Engineer: How does an antibody grip a site where greasy side chains lie among arginines and acidic residues? It has to cover the nonpolar surface while accommodating the charges. The target is a DUF1491 family protein from Phreatobacter.

Target sequence: MRVTSGFWVSAFIRRVGLEGGFATLRRRGAEEAGAIAVTVSRASDRLVALFLQAPQSVFGEDRPEDRLFVAAWPEIFVEEEKVRDKLDREIRFDPDLWIVDVDDRDGRSFLDIART

Starting antibody Fv: VH: QVQLVQSGAEVKKPGSSVKVSCKASGGTISNYGVSWVRQAPGQGLEWMGWIFAITRAANYAQKFQGRVIITADESSNTAYMELNSLKSEDTAVYYCAKERDINPKNRESYQILGLDIWGQGTMVTVSS VL: DIVLTQTPLSLPVSLGDQASISCRSSQSLVTKSGNTHLHWYLQKPGQSPKLLIYKVSNRFSGVPDRFSGSGSGTDFTLKISRVEAEDLGVYFCSQETELEGFTFGAGTKLELK

Analyst: The structures and binding effects here are all model predictions, not experimental findings. Numbering runs sequentially along each chain, without an antibody numbering scheme.

Engineer: Is heavy-chain R107K, in CDR-H3, bad news for binding?

Analyst: No, the prediction is neutral news. Arginine rests against target Asp103, while lysine only grazes it. Keeping the positive charge may be enough. The starting design remains the running best.

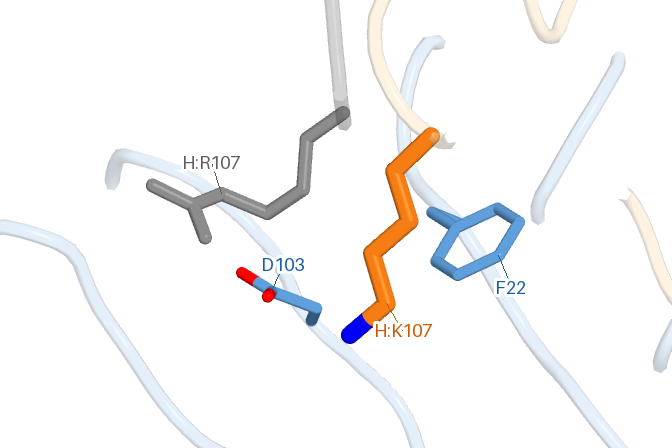
Heavy-chain R107K near target Phe22 and Asp103, with the old binder overlaid on the new pose, the old side chain gray, the new one orange and target residues blue. Each close-up shows one of several predicted models, with close polar atoms joined by dashes; the text follows the consensus of the predictions, so the two can differ.

Engineer: Good or bad for binding: heavy-chain R100Q, in the same loop?

Analyst: Good, by prediction, and this mutant becomes the running best. Neither arginine nor glutamine holds a steady contact with the target here, so the contacts don't explain the gain.

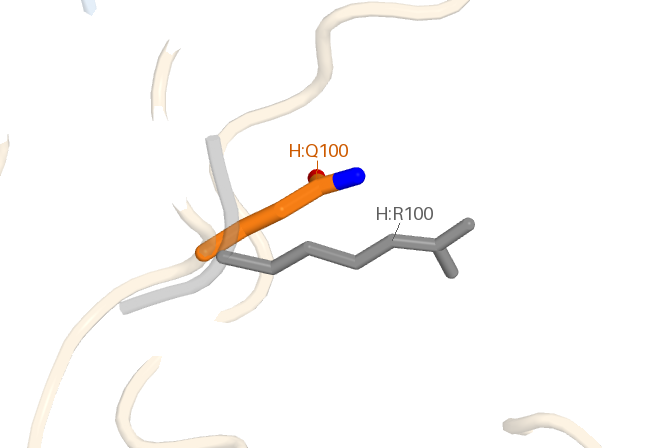
Heavy-chain R100Q, with no target residue close enough to be drawn.

Engineer: Would light-chain L99R, in CDR-L3, hurt the grip on the target?

Analyst: No, binding is expected to hold steady. Leucine lies against target Phe7, whereas arginine forms a salt bridge with target Glu65. The nonpolar contact and the charge pair seem an even trade. Leucine stays.

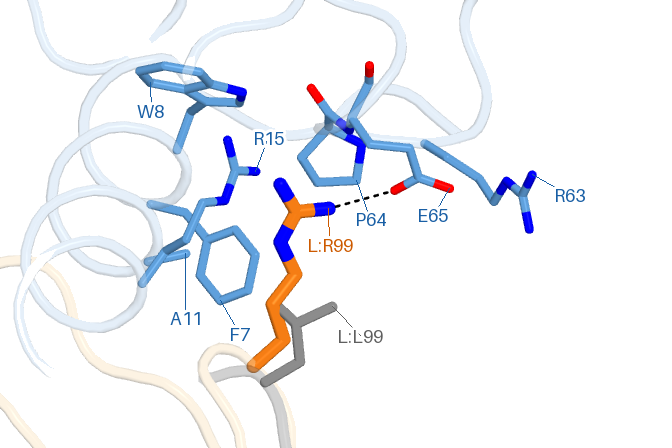
Light-chain L99R with target Phe7, Trp8, Ala11, Arg15, Arg63, Pro64 and Glu65.

Engineer: Does light-chain T31H, in CDR-L1, hurt binding?

Analyst: No, predicted binding is essentially unchanged. Histidine still touches target Glu19 but lacks threonine's hydrogen bond to it. The backbones of light-chain Lys32 and Ser33 also lose their bonds to that glutamate, and Ser33 loses one to target Arg108. Heavy-chain Leu113 gains contact with target Leu18, which may compensate. Threonine stays.

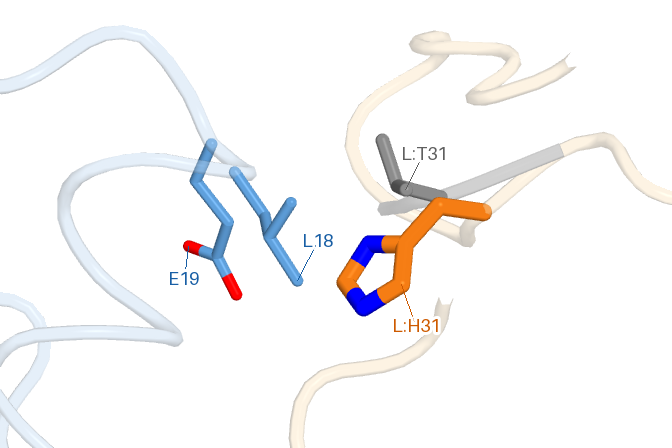
Light-chain T31H beside target Leu18 and Glu19.

Engineer: Predict the consequence of heavy-chain R56G, in CDR-H2, for target engagement.

Analyst: Probably far weaker engagement. Arginine lies against target Arg28 despite their like charges, and glycine hardly reaches it. Heavy-chain Glu74 loses its salt bridge to that same residue, and heavy-chain Ala57 shifts from target Gly6 to Phe7. Glycine may both remove useful surface and loosen the loop. The mutant is dropped.

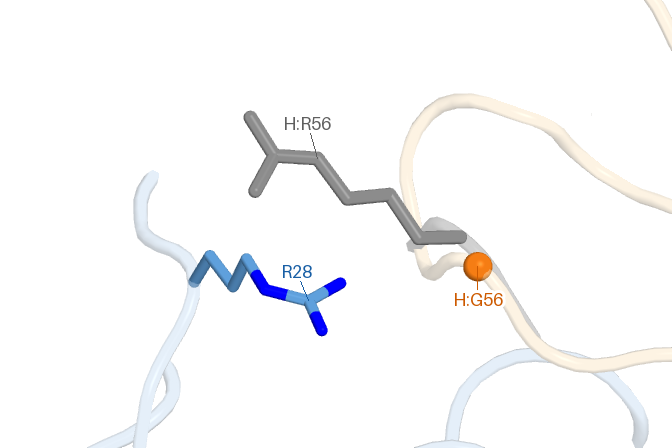
Heavy-chain R56G beside target Arg28.

Engineer: Hypothetically, would heavy-chain W50R, in CDR-H2, make binding worse or better?

Analyst: Far worse, in the prediction. Tryptophan sits against target Arg14, and an aromatic ring is a good partner for a cation. Arginine still reaches that residue but brings a positive charge, so repulsion is a likely cause. Heavy-chain Phe52 and Arg56 also lose contact with target Ile13 and Arg28, respectively, as the loop rearranges around target Gly6 and Phe7. Tryptophan stays.

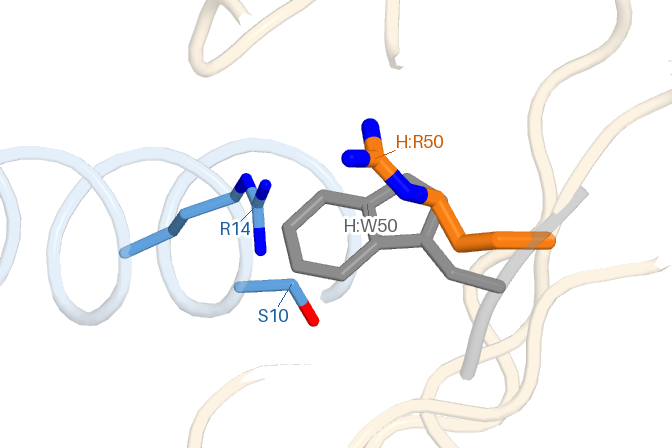
Heavy-chain W50R with target Ser10 and Arg14.

Engineer: Is light-chain H37I+T97W, spanning CDR-L1 and CDR-L3, bad news for binding?

Analyst: Yes, predicted binding suffers greatly. Light-chain His37 touches target Leu18 and hydrogen-bonds to its backbone, while light-chain Thr97 just brushes target Arg14 and Leu18. The mutant cannot be placed reliably on the target, so its contacts are unknown. Isoleucine cannot supply that hydrogen bond, and tryptophan may crowd the site, but neither substitution can be blamed alone. Both are dropped.

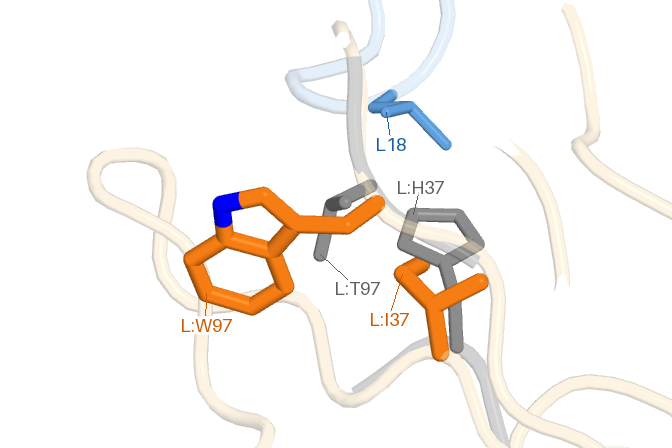
Light-chain H37I+T97W overlaid on the earlier design's pose, with target Leu18.

Engineer: Good or bad for binding: heavy-chain N59D, in CDR-H2?

Analyst: Bad, by prediction. Both side chains lean on target Phe7, so the contacts alone don't explain it. Plausibly, a carboxylate costs more than a neutral amide to shield from water beside that ring. Asparagine stays.

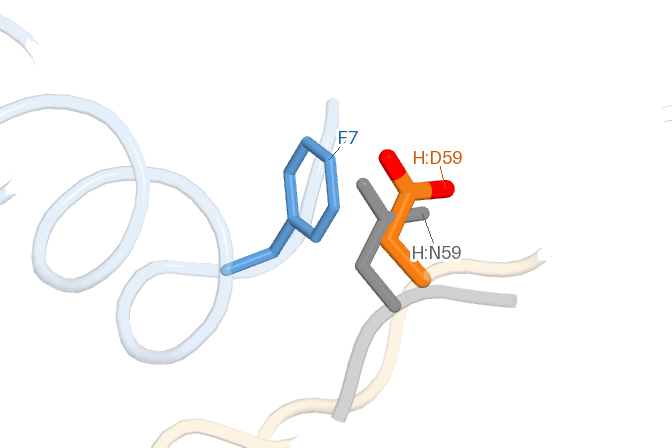
Heavy-chain N59D beside target Phe7.

Engineer: Would heavy-chain I54L, also in CDR-H2, hurt the grip?

Analyst: No, modelled binding holds steady. Both isomers nestle against target Leu25 and make a backbone hydrogen bond to target Arg28, so either shape seems to fit. Heavy-chain Thr55 adds contact with target Val9, without clear benefit. Isoleucine stays.

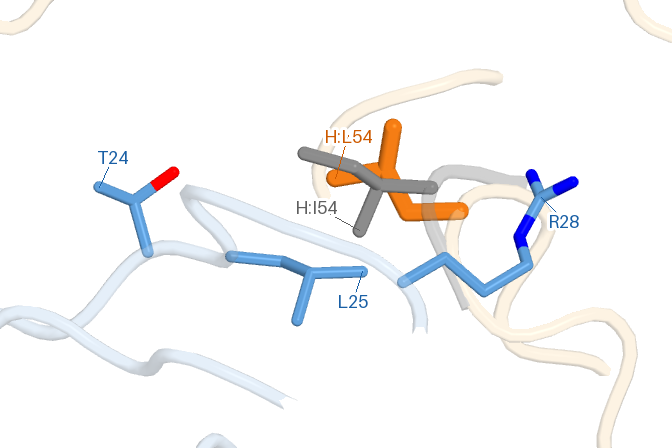
Heavy-chain I54L with target Thr24, Leu25 and Arg28.

Engineer: Does heavy-chain I102S, in CDR-H3, hurt binding?

Analyst: Yes, it is predicted to hurt. Isoleucine skims target Phe22 and Ala23, and serine skims only Phe22. That small difference explains little, though the branched, nonpolar side chain may help shape the loop. The running best is unchanged.

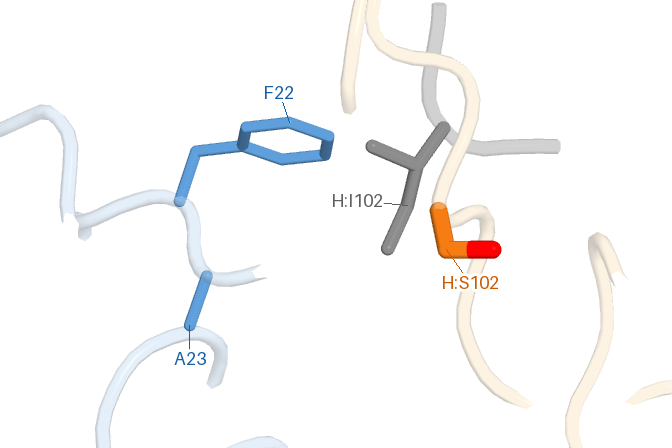
Heavy-chain I102S near target Phe22 and Ala23.

Engineer: Predict what heavy-chain R56H, in CDR-H2, does to target engagement.

Analyst: Probably weaker engagement. Histidine keeps contact with target Arg28 and removes the close pairing of like charges, yet falls short, though by less than glycine. Arginine's reach and flat, stackable tip may outweigh the repulsion here, and it stays.

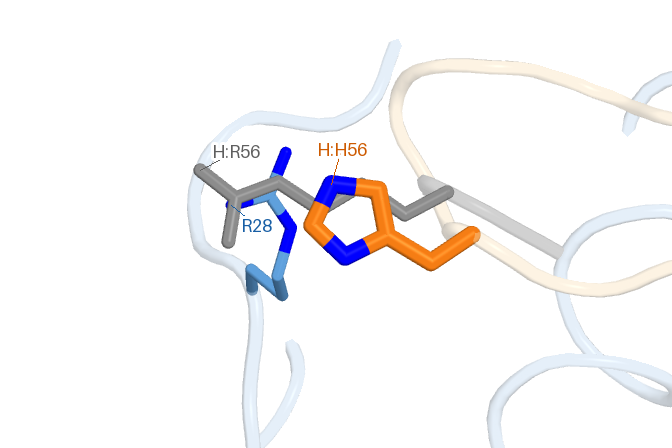
Heavy-chain R56H beside target Arg28.

Engineer: Hypothetically, would heavy-chain I102Y, in CDR-H3, make binding worse or better?

Analyst: Worse, as modelled. Tyrosine presses on target Phe22 where isoleucine only skims it, but the salt bridge from heavy-chain Glu74 to target Arg28 disappears. With serine also losing ground, this position may need isoleucine's size and shape more than extra contact. The mutant is dropped.

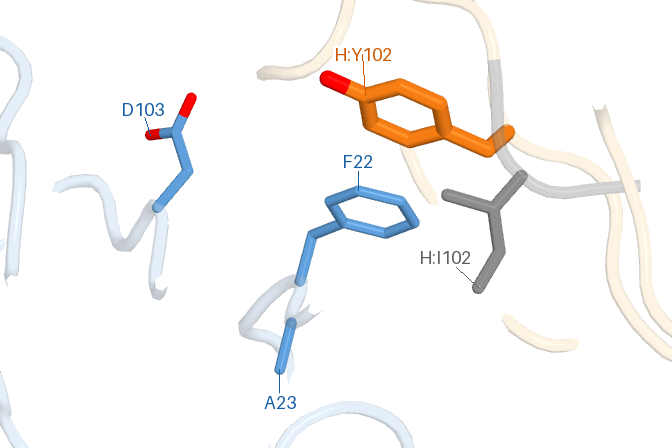
Heavy-chain I102Y with target Phe22, Ala23 and Asp103.

Engineer: Is light-chain H37N, in CDR-L1, bad news for binding?

Analyst: No, good news: predicted binding rises. Asparagine keeps histidine's hydrogen bond to the backbone of target Leu18 but gives up the snug contact with that residue, which heavy-chain Leu113 now touches. A smaller donor may preserve the bond while leaving room for a nonpolar neighbour. This fits the poor showing of the isoleucine mutant, though that carries a second substitution. Light-chain H37N joins heavy-chain R100Q in the running best.

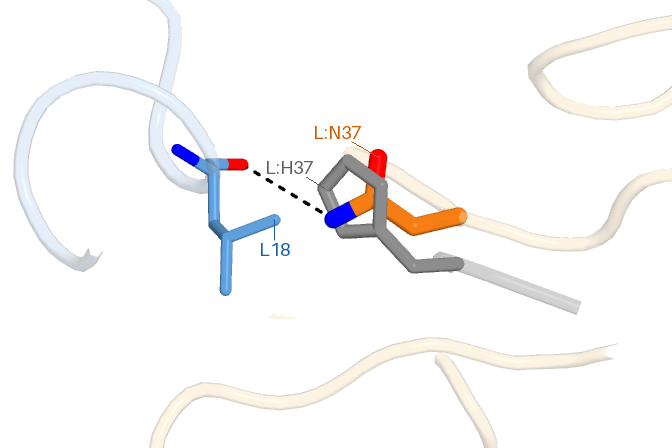
Light-chain H37N beside target Leu18.

Engineer: Good or bad for binding: heavy-chain Y110Q + light-chain E98Y, in CDR-H3 and CDR-L3?

Analyst: Good, by prediction, and both enter the running best. Heavy-chain Tyr110 covers target Gly21 and Phe22, whereas glutamine makes no lasting contact. Light-chain Glu98 touches target Arg15, whereas tyrosine spreads across target Ala11, Arg14 and Arg15. Light-chain Asn37 also settles against target Leu18.

In exchange, heavy-chain Trp50 leaves target Ser10, and target Arg14 loses its salt bridge with light-chain Glu96 and its hydrogen bond to the backbone of light-chain Thr97. Aromatic cover over the helix may outweigh those losses, but no mutant separates the substitutions, so the credit belongs to the pair.

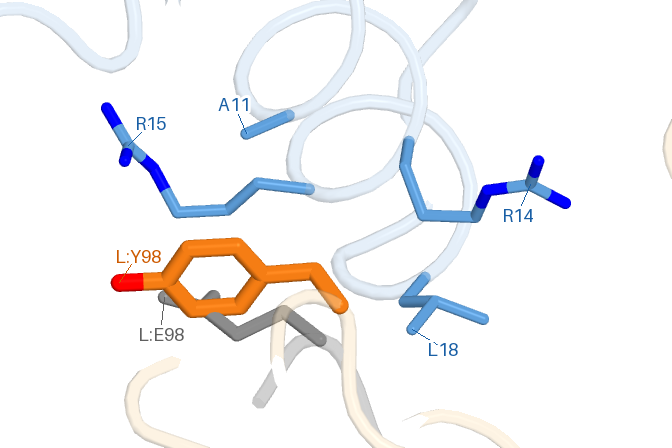
Light-chain E98Y with target Ala11, Arg14, Arg15 and Leu18.

Engineer: Which design is best overall?

Analyst: The one with heavy-chain R100Q+Y110Q and light-chain H37N+E98Y. It is predicted to bind far better than the start, and its interface is modelled with confidence.

Final sequence: VH: QVQLVQSGAEVKKPGSSVKVSCKASGGTISNYGVSWVRQAPGQGLEWMGWIFAITRAANYAQKFQGRVIITADESSNTAYMELNSLKSEDTAVYYCAKEQDINPKNRESQQILGLDIWGQGTMVTVSS VL: DIVLTQTPLSLPVSLGDQASISCRSSQSLVTKSGNTNLHWYLQKPGQSPKLLIYKVSNRFSGVPDRFSGSGSGTDFTLKISRVEAEDLGVYFCSQETYLEGFTFGAGTKLELK

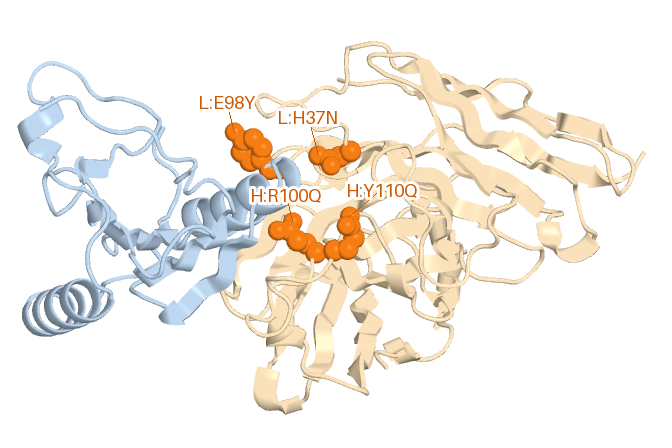
The whole final complex, with the target pale blue, the binder pale orange and side chains that differ from the start as orange spheres.

Engineer: What does this target want from a binder?

Analyst: The predictions favor aromatic cover around target Arg14, from heavy-chain Trp50 and Phe52 and light-chain Tyr98, with heavy-chain Glu99 supplying a salt bridge. Around target Leu18 and Glu19, they favor compact hydrogen-bonding side chains, namely light-chain Thr31, Ser33, Asn35 and Asn37, alongside nonpolar heavy-chain Leu113.

Elsewhere on the heavy chain, they favor isoleucine or leucine at 54 against target Leu25, a long arginine at 56 against target Arg28, and neutral asparagine at 59 against target Phe7. They also favor glutamine at 100 and isoleucine at 102. In the final model, that glutamine hydrogen-bonds to the backbone of target Ile13, and that isoleucine meets target Thr24.

They argue against arginine at heavy-chain 50, glycine or histidine at 56, aspartate at 59, and serine or tyrosine at 102, as well as light-chain H37I+T97W. Charge needs judging in its setting: the predictions reject an arginine facing target Arg14, yet prefer one facing target Arg28.